Substitutions in a minibinder against orotate phosphoribosyltransferase

The target is orotate phosphoribosyltransferase from Alphaproteobacteria.

Target sequence: MDSSANFDFSYKRQKLLSIIARRSLLRGEFRLTSGRSSNFFIDLKKTMLDPEGGSLLADLLFEMIKAEDVDCIGGMETGAIPLVAALCLRSWPEKPLKGFFIRKENKGHGTDQQVDGLLDPGSRVILFEDVTTTGGSALRAVDEARRNQCTILKVITVVDRLEGAEENFRTAGVPFEALFIRRDFD

Starting binder sequence: DDDEDVALDLELAETAEQIADLIELYIDAVNSGNIDPSKIAYILSLIEEHLAEFIEVYKERLRSQQ

Co-folded model of the target and the binder:
Amino acid sequence: MDSSANFDFSYKRQKLLSIIARRSLLRGEFRLTSGRSSNFFIDLKKTMLDPEGGSLLADLLFEMIKAEDVDCIGGMETGAIPLVAALCLRSWPEKPLKGFFIRKENKGHGTDQQVDGLLDPGSRVILFEDVTTTGGSALRAVDEARRNQCTILKVITVVDRLEGAEENFRTAGVPFEALFIRRDFD
Amino acid sequence: DDDEDVALDLELAETAEQIADLIELYIDAVNSGNIDPSKIAYILSLIEEHLAEFIEVYKERLRSQQ
């Protein structure tokens, strides 16, 4: 059961990269002349819901955090939800992790109106994001988790587009890691 | 508060960039030599999804200014 800890990380990461490129990458025919990031977009849901893709995501992300002193995992609605669910499933019974997510819409009354799932005060938390550009969505999740008296160990994204997130997390004092970066898809 | 406002402003920029990317992909797809109606419909659905998200974050940002 604990086979994910060995030499397979690099192989699994490379297999996942190819699946993301095939399933999730939308790329244009024309070269960018607008001064924007390259003419591409990643809809990671297509990889998350591919059985091999989802399995590789769970294995790789769990390997990245299983040695951490983490109690629960979460992220911002909606992109993080499949990641959190897959990780919760993967974590049992080896290192059980509870999961939560933060709603974008503030519907509530009281102090926990934006949190859904299982988040206990005092928890040590790792937050996940599917695709990160500026990091603003993840930083909102950080703020909300802190309002719930939690400690944020780090934010992990599946793909960092290299559009300022690293600096924004550094400024906010939040450790940040990426499984892939934009250049991995060149 | 200031931290909340910063995160909201960064999220608006993030979502706006995603919408801009999708609009460029839509323009690319309609100018393609082999137009694919399914791809166009998919891109349009992603634009709708992200625009709805942008509007929700914008409403939250306005609320924080009160």

All structures here are modeled, and every binding effect is a prediction drawn from them, not a measurement.

1. The first variant carries Glu4→Pro + Glu14→Leu in the binder's first helix. Glu4 forms a salt bridge with target Arg147, while Glu14 hydrogen-bonds to the backbone of target Thr133, Thr134, Gly135 and Ser137. Next to the starting design, the variant is predicted to bind far worse. No reliable pose emerges; proline may disturb the helix, and leucine's side chain cannot hydrogen-bond. The starting sequence remains the working design.

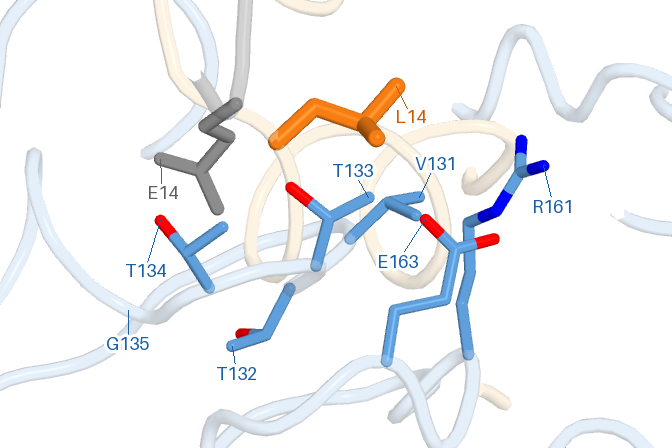
Glu14→Leu laid onto the earlier pose near target Thr133, Thr134 and Gly135, with the old side chain gray, the new one orange and target residues blue. The close-ups each come from a single predicted structure, whose polar contacts are dashed; the text counts only contacts that most of the models share.

2. Gln18→Ile + Asp28→Thr also alters the first helix. Gln18 rests against target Phe41, and Asp28 hydrogen-bonds to the backbone of target Glu29 and Phe30. Predicted engagement of the target wanes sharply. The binder cannot be placed with confidence, but both replacements are β-branched and might weaken the helix.

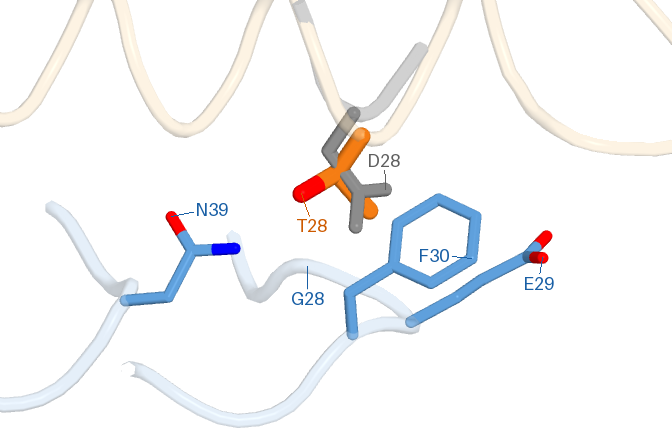
Asp28→Thr laid onto the earlier pose near target Gly28, Glu29 and Phe30.

3. Glu4→Ser + Glu60→Gln replaces the partner of target Arg147 and a second-helix residue touching target Asn106. The variant is expected to bind about as well as the working design, which is retained. Ser4 hydrogen-bonds to target Arg147 and Gln60 to the backbone of target Lys104, so neutral polar contacts seem adequate here.

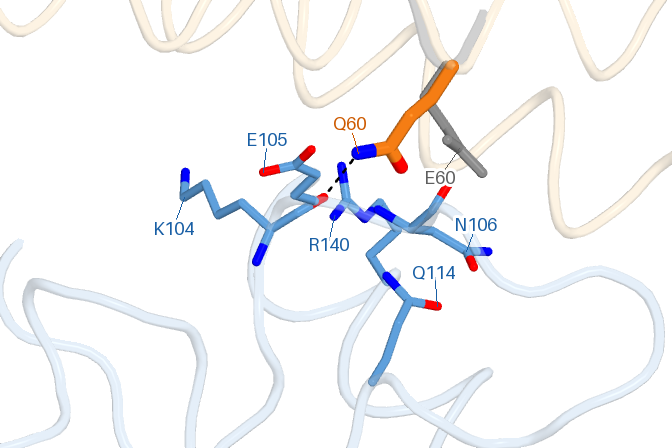
Glu60→Gln near target Lys104, Glu105 and Asn106.

4. Glu4→Val + Glu53→Lys changes residues that form salt bridges with target Arg147 and Lys104, respectively. The computed verdict is much worse binding. There is no dependable pose, though Lys53 would plausibly repel target Lys104.

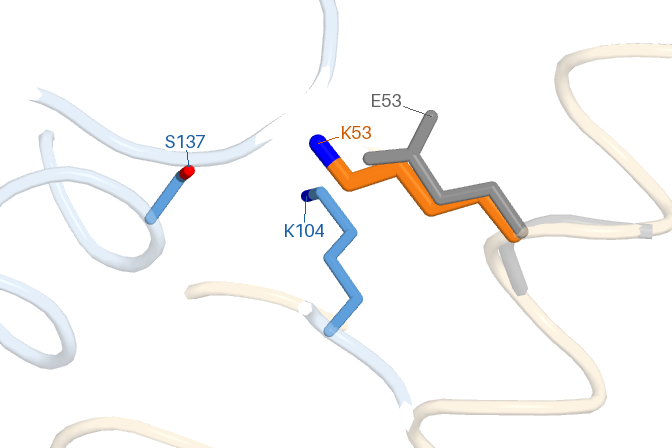
Glu53→Lys laid onto the earlier pose near target Lys104 and Ser137.

5. Next comes Glu14→Asn + Asp21→Glu. Glu14 holds the target's Thr133–Gly135 loop, and Asp21 pairs with target Arg36 and Arg161. Compared with the working design, the variant is predicted to bind far worse. Its placement is uncertain. Both replacements are polar, which suggests that reach or charge matters at one or both sites.

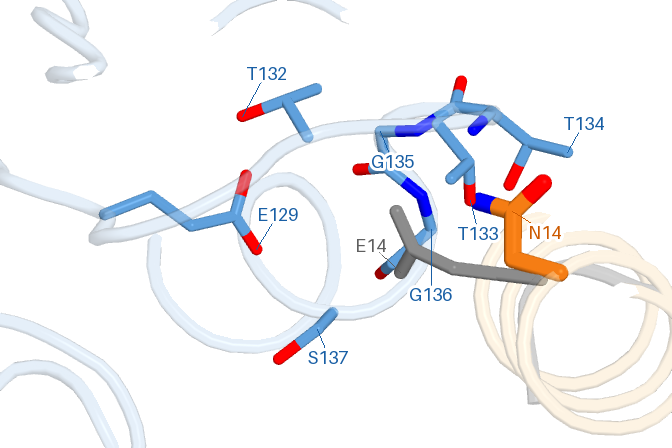
Glu14→Asn laid onto the earlier pose near target Thr133, Thr134, Gly135 and Ser137.

6. Glu17→Ser + Glu56→Leu changes one residue in each helix. Glu17 pairs with target Arg36 but lies near target Glu163, and Glu56 lies near target Glu105. Predicted engagement intensifies, and this variant becomes the working design. Ser17 hydrogen-bonds to target Glu163, and Leu56 leans on target Glu105. Relief of charge repulsion probably outweighs the lost salt bridge, although neither substitution is tested alone.

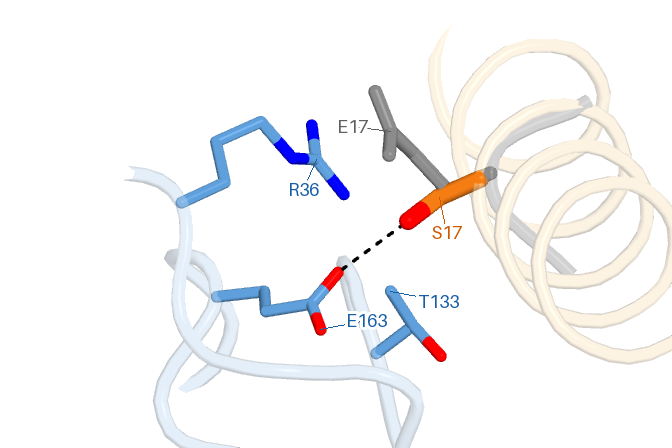
Glu17→Ser near target Arg36, Thr133 and Glu163.

7. Glu14→Val + Leu25→Tyr replaces the loop-binding glutamate and a leucine nestled against target Leu26, Arg27 and Asn39. The variant is expected to bind far less avidly than the working design. No trustworthy pose results. Valine cannot reproduce glutamate's hydrogen bonds, and tyrosine may be too bulky.

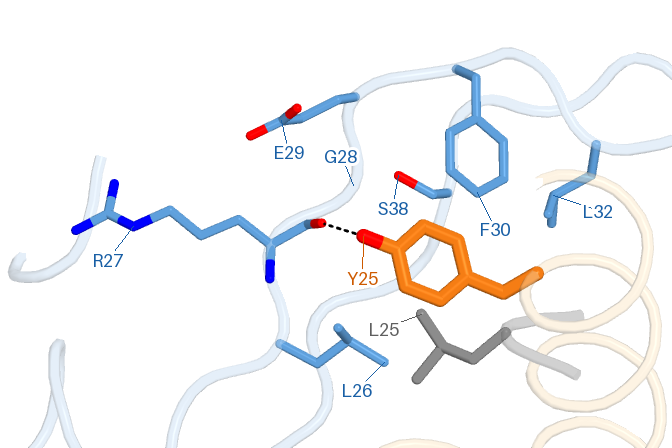
Leu25→Tyr near target Leu26, Arg27 and Phe30.

8. In Leu22→Phe + Arg63→Leu, the original leucine touches target Phe41, while the arginine has no lasting target contact. The predicted verdict is much weaker binding. Crowding at target Phe41 is conceivable, but without a reliable pose the cause stays open.

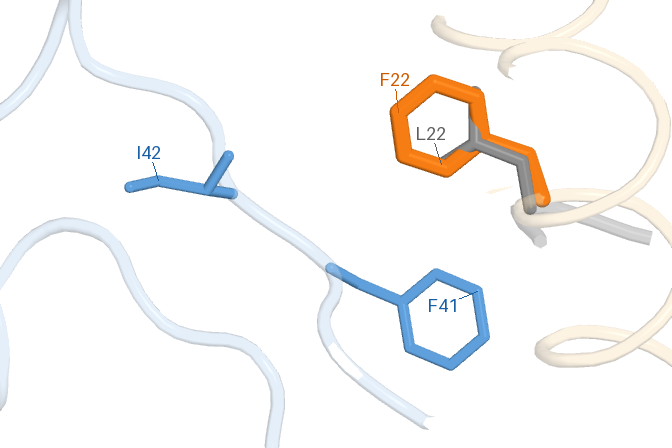
Leu22→Phe near target Phe41 and Ile42.

9. Asp28→Thr + Glu53→Trp revisits the aspartate bonded to the target's Glu29–Phe30 backbone and the glutamate paired with target Lys104. Next to the working design, the variant is expected to bind far worse. Thr28 stays against the loop without those hydrogen bonds, and Trp53 only grazes target Thr78 and Lys104. Losing either polar interaction could be responsible.

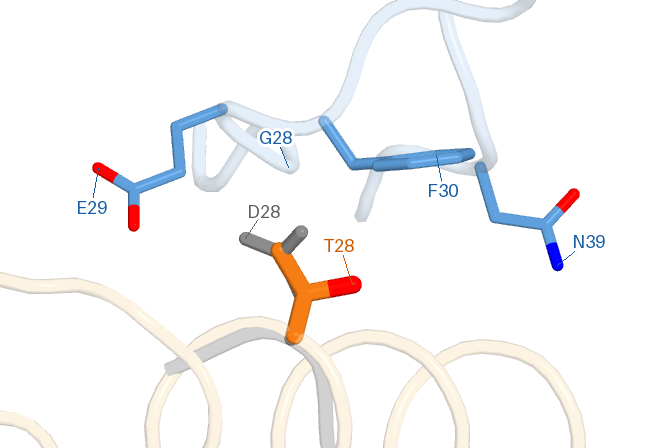
Asp28→Thr near target Gly28, Glu29 and Phe30.

10. Tyr42→Gln + Leu46→Lys alters the second helix. Tyr42 lies against target Leu26, Asp43 and Lys46, hydrogen-bonding to the aspartate, and Leu46 touches target Phe41. Modeled engagement wanes. Gln42 keeps only the contact with target Leu26, while binder Lys46 touches target Leu26 and Phe41 and pairs with target Asp43. The new salt bridge apparently cannot make up for the original aromatic and nonpolar packing.

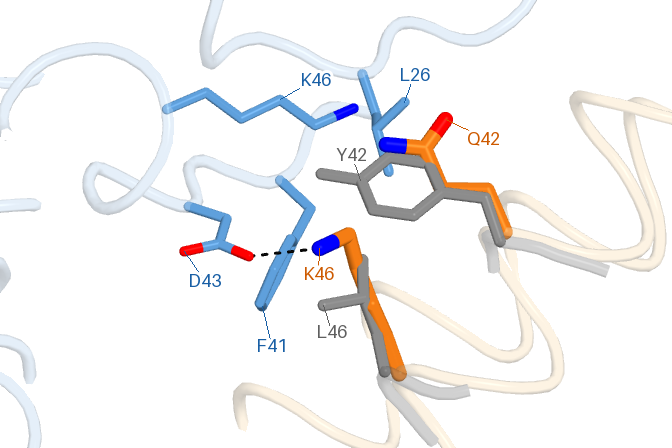
Tyr42→Gln + Leu46→Lys near target Leu26, Phe41, Asp43 and Lys46.

11. In Glu4→Asp + Glu11→Tyr, the first glutamate pairs with target Arg147 and the second with target Lys104 and Arg140. The variant is predicted to bind less avidly than the working design. Asp4 keeps its salt bridge but approaches target Asp143; Tyr11 reaches target Met76 but forms no salt bridges. Poorer charge matching at either site may explain the decline.

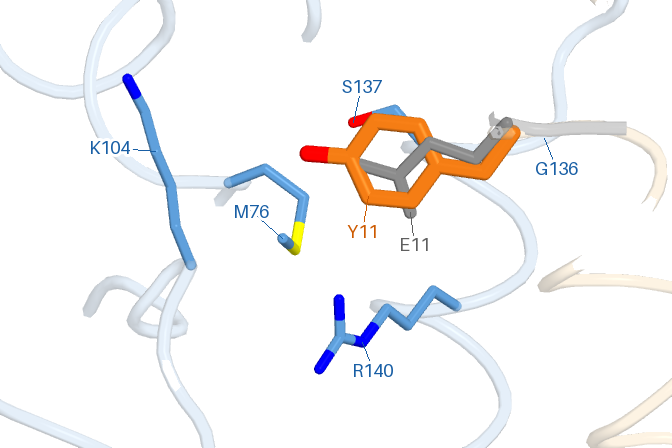
Glu11→Tyr near target Met76, Lys104 and Arg140.

12. Glu24→Asp + Val57→His replaces a glutamate touching target Leu32 and a valine that just brushes target Arg140. The computed verdict is greatly worsened binding. Asp24 and His57 hydrogen-bond to target Ser34 and Arg140, respectively, but binder Glu11 loses its salt bridge to target Lys104, and binder Tyr42 its packing against target Asp43. These indirect losses may outweigh the gains.

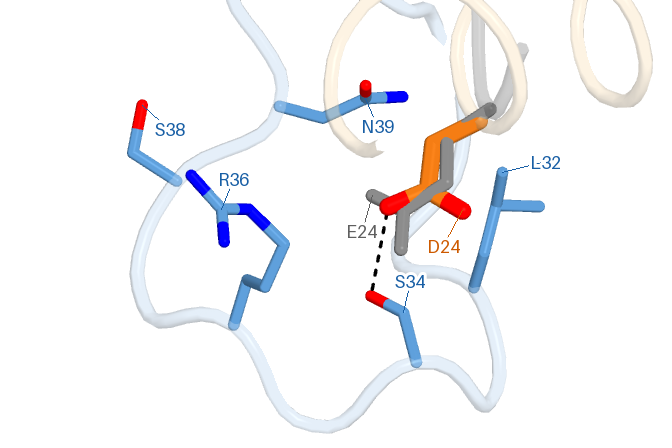
Glu24→Asp near target Leu32, Ser34 and Arg36.

13. Leu10→Thr + Asp21→Tyr changes a leucine contacting target Thr134 and Asn168 and the aspartate paired with target Arg36 and Arg161. Against the working design, the variant is predicted to bind far worse. Tyr21 spreads over target Phe30, Leu32 and Asn39–Phe41, while Thr10 scarcely reaches target Thr134. The added surface seems a poor exchange for the lost salt bridges and leucine packing.

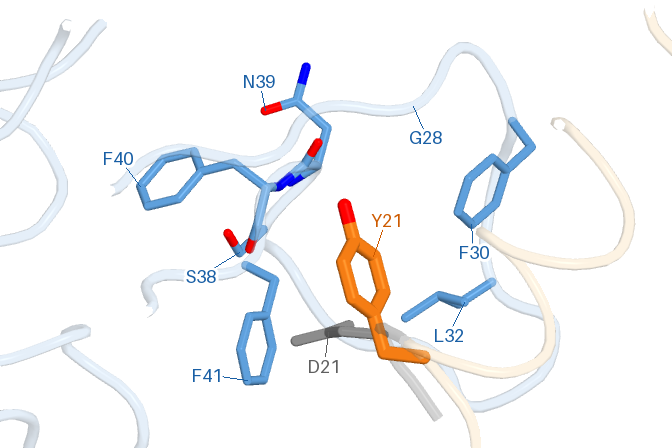
Asp21→Tyr near target Phe30, Leu32, Asn39, Phe40 and Phe41.

14. Glu11→Gln + Leu22→Met replaces the partner of target Lys104 and Arg140 and a leucine against target Phe41. Predicted engagement falls steeply. Met22 still touches target Phe41, and Gln11 preserves the packing but offers a hydrogen bond to target Arg140 in place of the salt bridges. As in variant 11, the missing charge is a likely cause, though methionine may contribute.

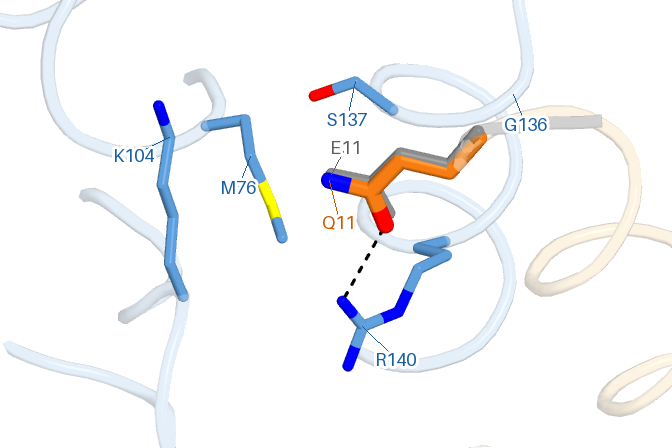
Glu11→Gln near target Lys104, Ser137 and Arg140.

15. In Glu4→Leu + Ala13→Glu, the original glutamate pairs with target Arg147, and the alanine hardly meets target Thr134. The variant is predicted to bind more avidly than the working design, and it takes that role. Glu13 packs against target Thr134, Leu4 only skims the target, and binder Asp1 takes over the bridge to target Arg147. Added loop contact with that bridge replaced may explain the gain, but the substitutions' effects cannot be separated.

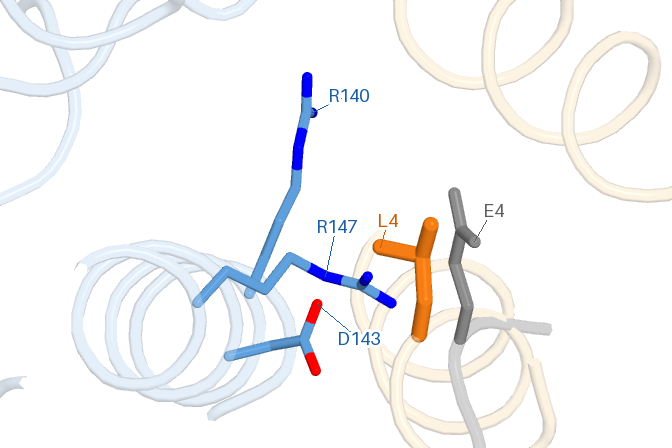
Glu4→Leu near target Arg140, Asp143 and Arg147.

16. His50→Tyr + Glu60→Ile alters the second helix, where His50 meets target Phe41 and Glu60 lightly touches target Lys104, Asn106 and Arg140. The modeled verdict is far poorer binding. Tyr50 stays on target Phe41 and Ile60 meets target Glu105, but the pose shifts. Target Arg140 loses its packing with binder Leu8 and its salt bridge with binder Glu11, which may account for the drop.

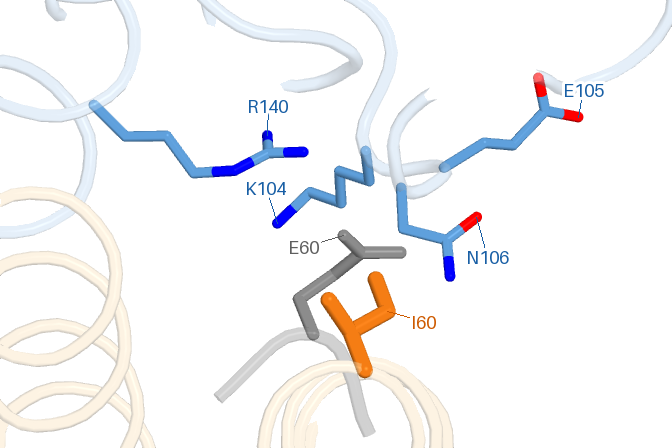
Glu60→Ile near target Lys104, Glu105, Asn106 and Arg140.

17. Leu25→Ile + His50→Tyr changes the leucine against target Leu26, Arg27 and Asn39 and the histidine against target Phe41. Next to the working design, the variant is predicted to bind about equally well, and it is not adopted. Ile25 retains target Leu26 and Asn39, and Tyr50 retains target Phe41. Tolerance of Tyr50 here points to Ile60 as the likelier problem in variant 16.

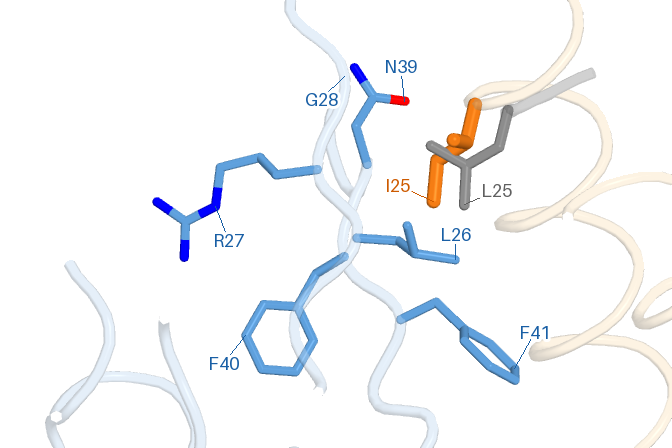
Leu25→Ile near target Leu26, Arg27 and Asn39.

18. In Asp1→Asn + Lys39→Gln, the aspartate pairs with target Arg147 close to target Asp143, and the lysine makes no persistent target contact. Predicted engagement is essentially unchanged, so the working design stands. Asn1 hydrogen-bonds to target Asp143; losing both an attraction and a repulsion may roughly balance out.

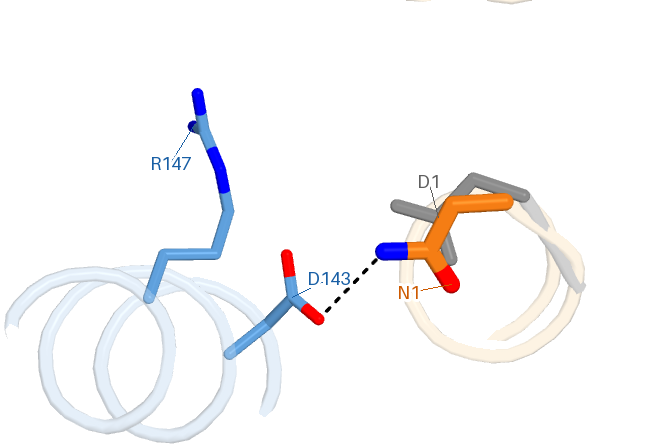
Asp1→Asn near target Asp143 and Arg147.

The best design is variant 15, which carries Glu4→Leu + Ala13→Glu + Glu17→Ser + Glu56→Leu and is predicted to bind far better than the starting design.

Final sequence: DDDLDVALDLELEETASQIADLIELYIDAVNSGNIDPSKIAYILSLIEEHLAEFILVYKERLRSQQ

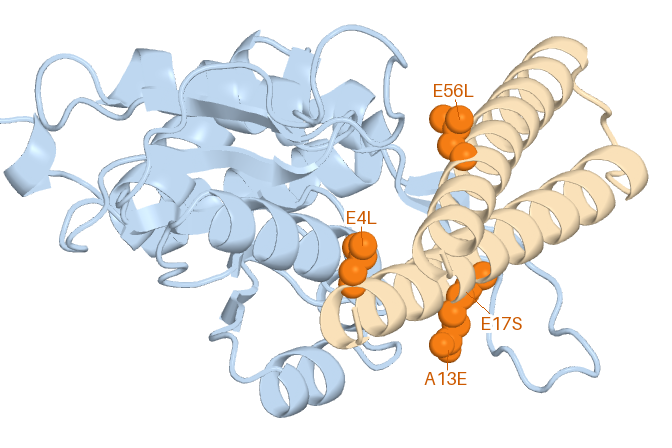
The final complex, with the target pale blue, the binder pale orange and side chains that differ from the start as orange spheres.

Because the substitutions come in pairs, preferences at single positions are inferences. The predictions favor a binder with well-placed acidic side chains: Glu14 at the target's Thr133–Ser137 segment, Glu11 at target Lys104 and Arg140, Asp21 at target Arg161, and Glu53 at target Lys104. They also favor keeping binder Leu10 against target Thr134, binder Asp28 beside target Gly28, and binder Gln18, Leu22, Leu25, Tyr42, Leu46 and His50 around target Leu26 and Phe41. Isoleucine at position 25 and tyrosine at 50 are tolerated.

The predicted gains come with uncharged residues at binder positions 17 and 56, opposite target glutamates, and with Leu4 and Glu13 together. The predictions argue against removing the central acidic groups, trading their salt bridges for aromatic bulk, or making peripheral changes that separate binder Glu11 from its basic partners.